Engineer: The target is N-formylglutamate amidohydrolase from Mycobacterium shottsii.

Target sequence: MDTFIITCEHGGDRIPPPYRLLFRGKRPLLDSHRGYDPGSLIMVDALAGEFAAPPVASTVSRLFIDLNRSIGHPQLFSAVTRVLSDQIRAQIIEQQYRSYRIQVERLVTQAVARGHHVIHISSHS

Starting minibinder: MDEEIAKRFERAGFTPEERDDSDDEFDPFPYENAPAIVYTVTLDKDGKLLINVTTVTKNKESQ

In silico complex, binder last:
């Protein structure tokens, strides 16, 4: 028995409001493929329908925090956010990273509890 | 790639093409104590779905 988990870590170019000044003048970078995966949210909705699995998606820019990296990975924070203090980066991890990843981890835990194999579809562009 | 899953990508409107290598710095969730197959799918500008498949097996968890 299989459980399908469909995720989209880079669905948009959003910067949380308290941090928007860090990205002043960087809208073109945020709107490029360096900032997010264009089209991936539309794809993830189509896949969620086909696999009958609710998607887990985020629209926070990968330039703010890359939700597809482990904590401690050298590219978890971009050059724009890497310069922030340790305290602020820890706050971003709690507010953005953990809230996103715990949703997926709950789905994995539920699937394992049912004795299912996990099939994870990680969606990008 | 599993043929049934490839057909499901096609039903969803995408043309799947399996790749042997992905240079994306993909670091998936730690699937601790869970067997998992990860399909990393990248939609290109032509609507083709580029697919990398990674397998996590019981042998690494229990042996």
């Amino acid at each position: 028995m299989d459980t399908f988990i469909i995720t989209c870590e880079h669905g948009g170019d959003r910067i949380p409001p308290p941090y928007r000044l860090l990205f002043r003048g960087k809208r073109p970078l945020l709107d490029s493929h360096r900032g997010y995966d264009p089209g991936s949210l539309i794809m993830v909705d189509a896949l969620a329908g086909e696999f009958a699995a609710p998607p887990v998606a985020s629209t926070v820019s990968r330039l703010f925090i890359d939700l597809n990296r482990s904590i401690g990975h050298p590219q978890l924070f971009s050059a724009v956010t890497r310069v922030l203090s340790d305290q602020i980066r820890a706050q971003i991890i709690e507010q953005q990273y953990r809230s996103y990843r715990i949703q997926v981890e709950r789905l994995v835990t539920q699937a394992v509890a049912r004795g299912h194999h996990v099939i994870h579809i990680s969606s990008h562009s | 790639m599993d043929e049934e899953i490839a057909k499901r990508f096609e039903r969803a409107g995408f043309t799947p093409e399996e790749r042997d290598d992905s240079d994306d710095e993909f670091d998936p969730f730690p699937y601790e104590n869970a067997p998992a197959i990860v399909y990393t799918v990248t939609l290109d500008k032509d609507g083709k779905l580029l697919i990398n498949v990674t397998t996590v097996t019981k042998n690494k968890e229990s042996q």

Analyst: All structures and binding outcomes here are computed predictions, not experimental measurements.

Engineer: What does the binder substitution F26Y do?

Analyst: It is predicted to be tolerated. This loop phenylalanine only grazes target N68, R69 and S122, while tyrosine rests against N68 for no clear benefit. The starting design remains the parent, the best so far, on which the next trial builds.

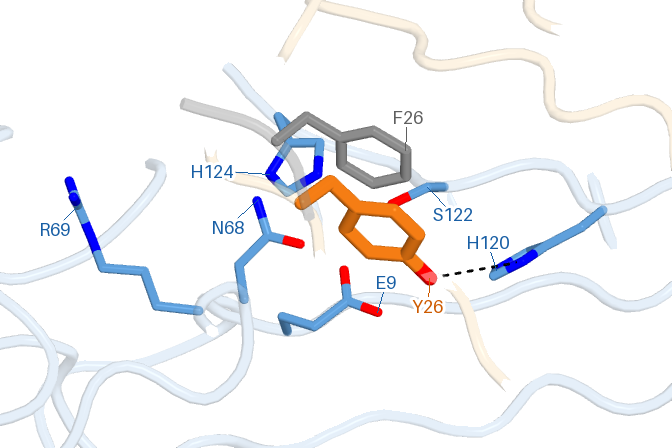
F26Y near target N68, R69 and S122, with the old side chain gray, the new one orange and target residues blue. Each close-up shows one of several predicted models, with close polar atoms joined by dashes; only those that persist from model to model count as bonds in the text.

Engineer: What about I5V+F14P?

Analyst: The modelled interaction gets far weaker, so the parent stays. Binder I5, in the first helix, contacts target F4 and I119, and loop residue F14 covers target M43, A46 and L47. The variant cannot be placed reliably, so its contacts are unknown. Both substitutions remove hydrophobic bulk, but neither can be blamed alone.

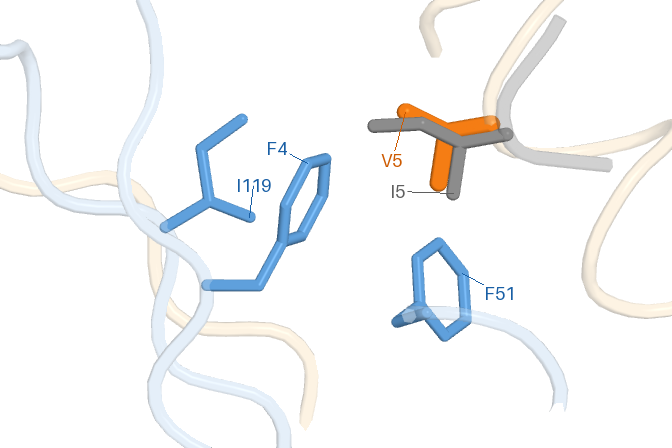
I5V beside target F4, F51 and I119.

Engineer: And A12F, in the first helix?

Analyst: It is predicted to bind more weakly and is dropped. Alanine touches target E50, and phenylalanine adds A46 and L47. However, binder R8 and R11 stop packing against target E50, and binder F9 loses target L47. The rigid ring may crowd its neighbours.

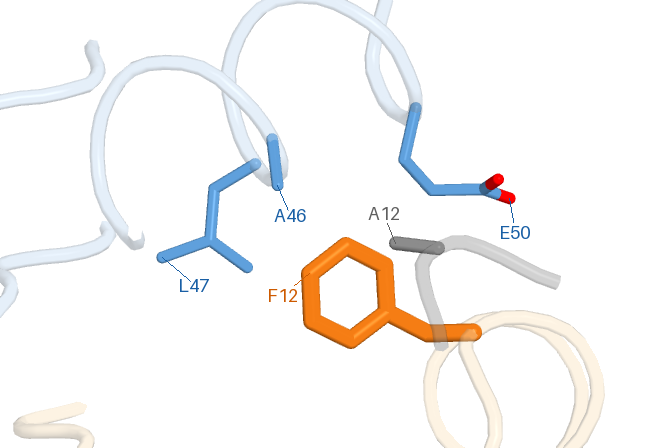
A12F beside target A46, L47 and E50.

Engineer: How does F26L fare?

Analyst: The modelled interaction is about unchanged, and the parent is retained. Leucine settles against target N68, while binder E25 loses its packing with target R69 and binder D27 its backbone hydrogen bond to target R101. With tyrosine also tolerated, position 26 seems permissive.

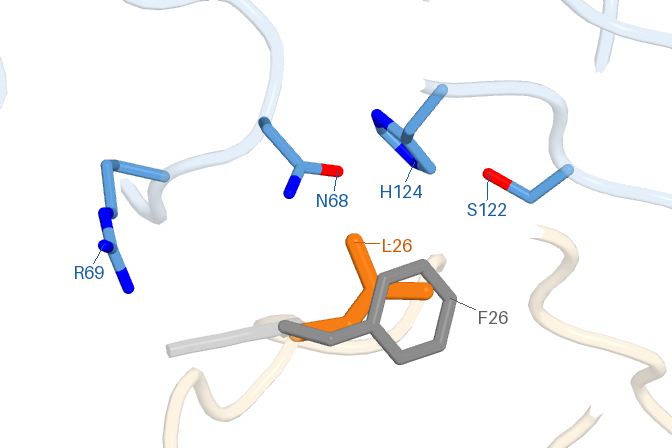
F26L near target N68, R69, S122 and H124.

Engineer: What happens with F9L?

Analyst: It is predicted to be severely damaging, so F9 stays. From the first helix, its ring spans target L47, F51 and I121, whereas leucine reaches only F51. Binder I5 also loses target I119. Leucine is probably too small to fill this hydrophobic patch.

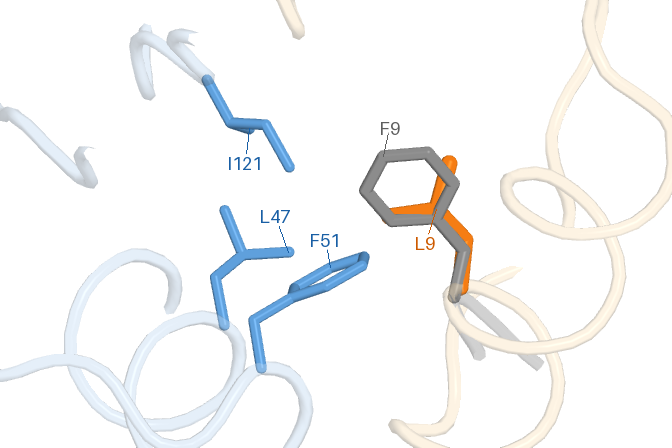
F9L among target L47, F51 and I121.

Engineer: And F14K?

Analyst: That variant is predicted to bind far more weakly and is discarded. Phenylalanine lies against M43, A46 and L47 on a target helix, but lysine finds no lasting contact. A charged side chain likely suits this nonpolar surface poorly.

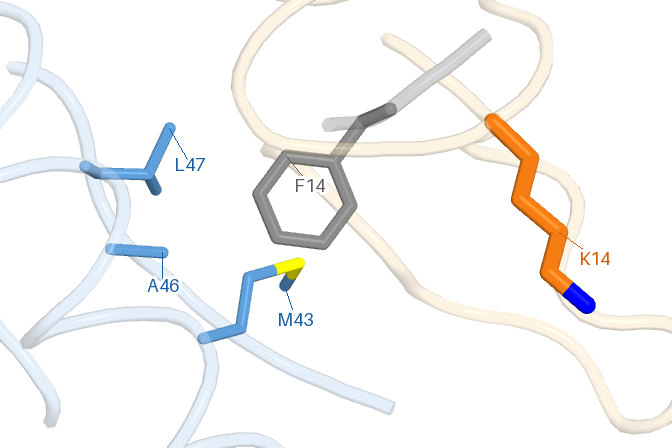
F14K near target M43, A46 and L47.

Engineer: What does L43R do in the second strand?

Analyst: The modelled interaction gets much weaker, so leucine stays. It contacts target M43 and forms a backbone hydrogen bond with target H124. Arginine loses both and leans on target S125 instead. The nonpolar contact may help hold this end of the strand in place.

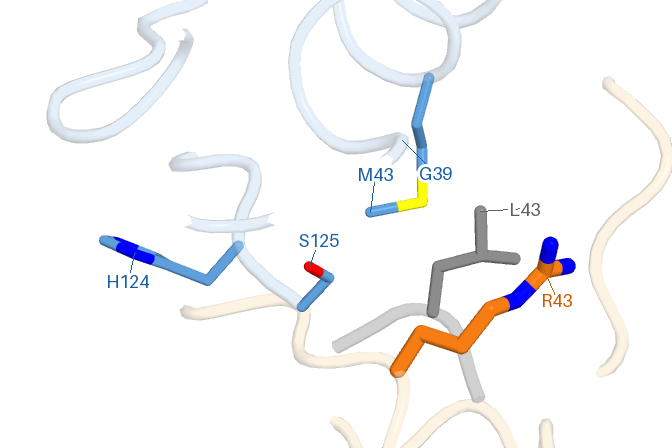
L43R near target M43, H124 and S125.

Engineer: And L43F at the same position?

Analyst: It is predicted to be damaging, though less so than arginine, and is dropped. Phenylalanine keeps the contact with target M43 and the bond to H124. Elsewhere, binder I5 trades target I119 for F51, and binder F29 loses target H120. The bulkier ring may shift the binder's seating.

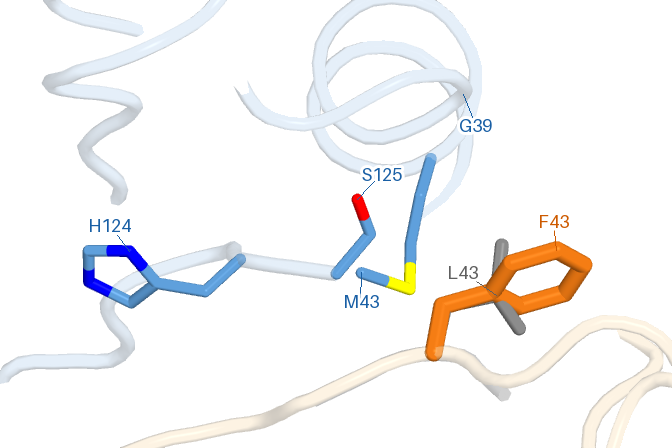
L43F near target M43, H124 and S125.

Engineer: What about D27E, in a loop?

Analyst: It is predicted to be advantageous and enters the parent. Aspartate lies against target R69 and S70, hydrogen bonding to S70 and, through its backbone, to R101. Glutamate exchanges those bonds for a salt bridge with target R69, a hydrogen bond to H73 and a backbone bond to N68. Its extra methylene plausibly lets the same charge reach better partners.

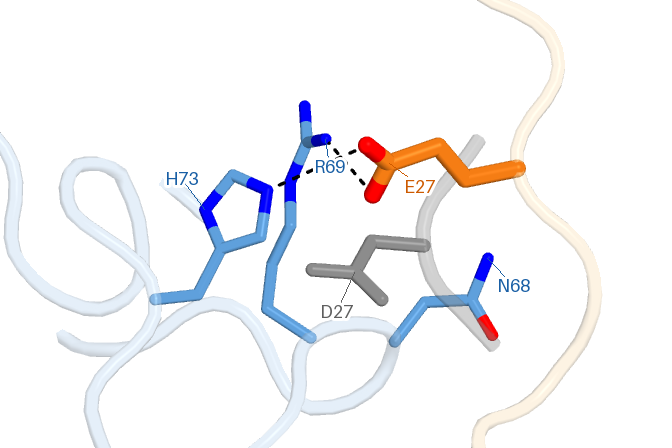
D27E near target N68, R69 and H73, with the old binder laid onto the new pose.

Engineer: How does the trial of A12L+D21P turn out?

Analyst: The modelled interaction gets stronger, and both substitutions carry forward. Leucine extends position 12's contacts from target E50 to A46 and L47, which binder F14 gives up. It may fit more flexibly than phenylalanine, which reaches the same residues. Loop position 21 has no stable target contact before or after, though proline could stiffen the loop. Neither substitution can be credited alone.

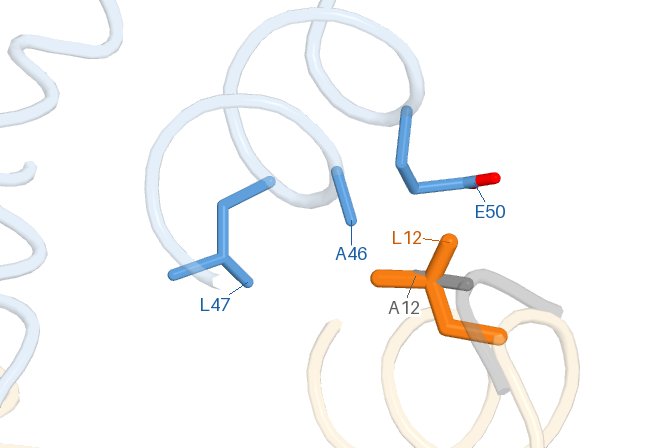
A12L beside target A46, L47 and E50.

Engineer: And F29I?

Analyst: The variant is predicted to bind more weakly, so the parent keeps F29. This loop ring touches target E9, R101, V104 and H120. Isoleucine retains only R101 and picks up R69, suggesting that a shorter, branched side chain cannot fill the same space.

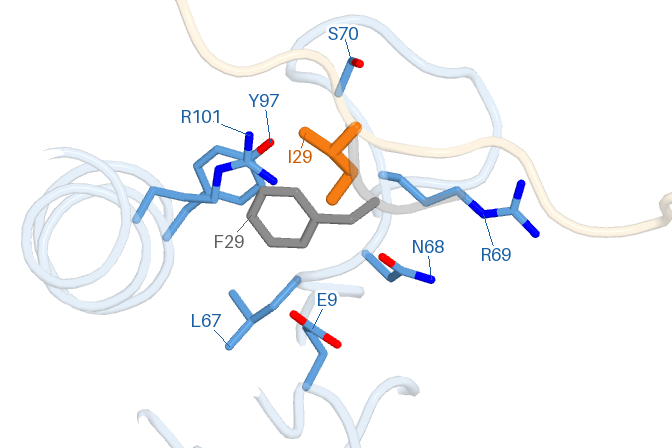
F29I near target E9, R69 and R101.

Engineer: What comes of I5L+I37V?

Analyst: The pair is predicted to be highly damaging and is dropped. Leucine keeps target F4 and I119 and adds F51, while valine preserves the strand's backbone bonds to target V118 and H120. However, binder R8, F9 and L12 lose packing with target E50, L47 and A46, respectively. The helix may be displaced, but the two substitutions' effects cannot be separated.

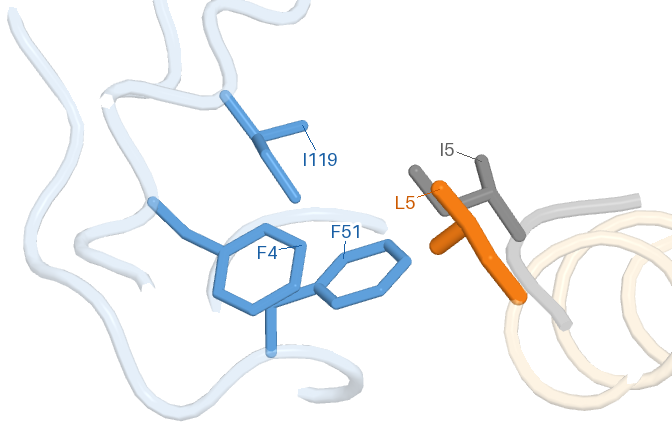
I5L beside target F4, F51 and I119.

Engineer: And A34S+V38A?

Analyst: The modelled interaction gets weaker, and the parent stands. Loop position 34 merely brushes the target, at V108 as alanine and at V112 and V118 as serine. In the second strand, valine rests on target H120, which alanine hardly reaches. That loss could matter, as could alanine's lower strand propensity, though this trial isolates neither substitution.

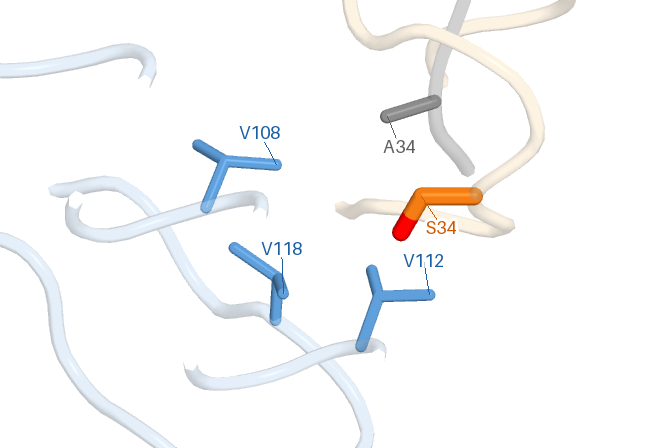
A34S near target V108, V112 and V118.

Engineer: What does R8A do?

Analyst: It is predicted to be damaging, so this helix position keeps arginine. Alanine still touches target E50 and F51, but loses the salt bridge to E50 and the hydrogen bond to its backbone. Binder F9 also loses target I121. The missing polar bonds are a likely cause.

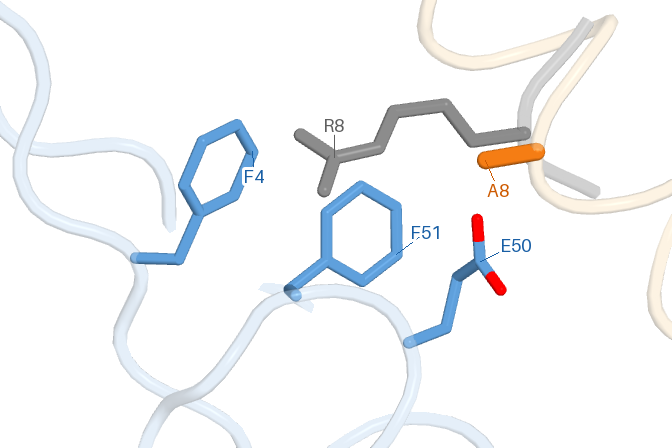
R8A near target F4, E50 and F51.

Engineer: How about Y31H, in the loop?

Analyst: This variant is predicted to bind more tightly and becomes the parent. Tyrosine lies against target V108 and H120. Histidine gives up V108 but both touches and hydrogen bonds to H120, and binder N33 gains a hydrogen bond to target E105. The smaller polar ring may position the loop better for both bonds.

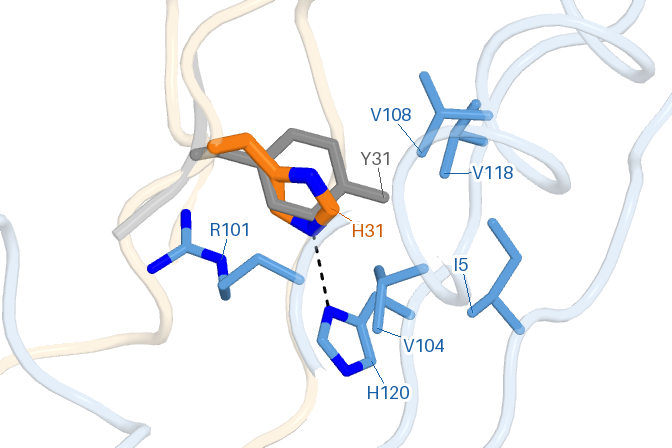
Y31H near target V104, V108 and H120.

Engineer: And H31F?

Analyst: The modelled interaction weakens, so histidine stays. Phenylalanine moves from target H120 to R101 and V104, and its ring cannot form the same hydrogen bond. Binder F29 loses target V104, and binder N33 its bond to target E105. Aromatic character alone appears insufficient here.

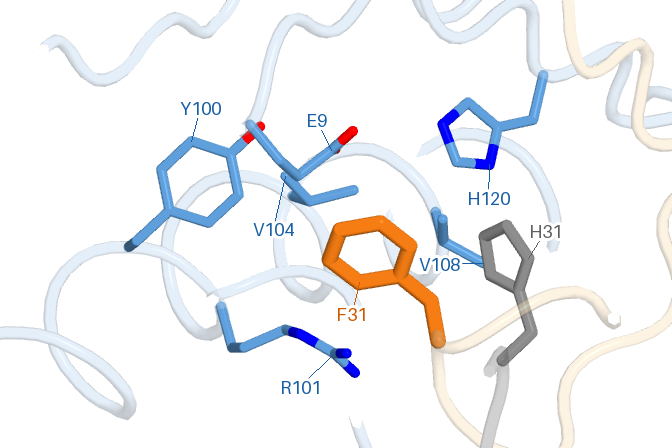
H31F near target R101, V104 and H120.

Engineer: What happens with I37T?

Analyst: It is predicted to be tolerated, with no clear gain, so the parent is unchanged. Threonine keeps the backbone bonds to target V118 and H120 and adds contact and a hydrogen bond with H117. This strand position seems to contribute mainly through its backbone.

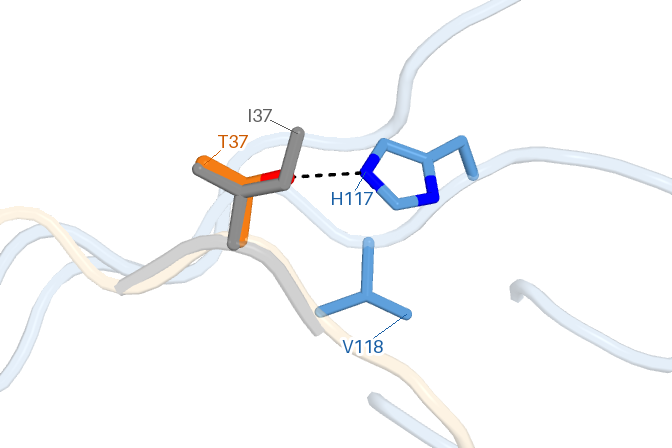
I37T beside target H117 and V118.

Engineer: Which design is best overall?

Analyst: The one carrying A12L+D21P+D27E+Y31H. It is predicted to bind far more tightly than the start, with a confidently modelled interface.

Final sequence: MDEEIAKRFERLGFTPEERDPSDDEFEPFPHENAPAIVYTVTLDKDGKLLINVTTVTKNKESQ

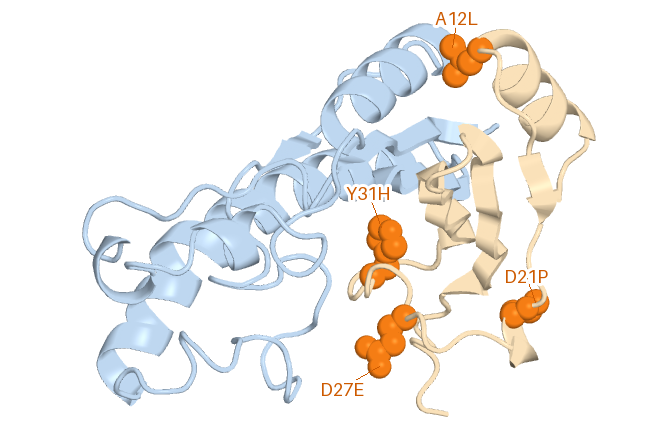
The final complex, with the target pale blue, the binder pale orange and side chains that differ from the start as orange spheres.

Engineer: What does this target want from a binder?

Analyst: The predictions favor a strand whose backbone, at binder positions 37, 39, 41 and 43, pairs with target V118, H120, S122 and H124. Beside it, they favor well-fitted hydrophobic side chains: binder I5 against target F4 and I119, aromatic F9 against target L47, F51 and I121, and binder F14 and L43 against target M43. Binder L12 covers target A46 and L47, though its predicted benefit is seen only together with P21.

Around that core, they favor a positive binder R8 for target E50, a long acidic E27 for target R69 and H73, a broad F29 ring near target V104, and a hydrogen-bonding H31 for target H120. Binder positions 26 and 37 allow some variation. The predictions disfavor positive charge at 14 or 43, phenylalanine at 12, 31 or 43, smaller aliphatic replacements for the rings at 9 and 29, and trimming R8 to alanine. Added contacts at one position can cost others nearby, so each substitution is best judged across the whole modelled interface.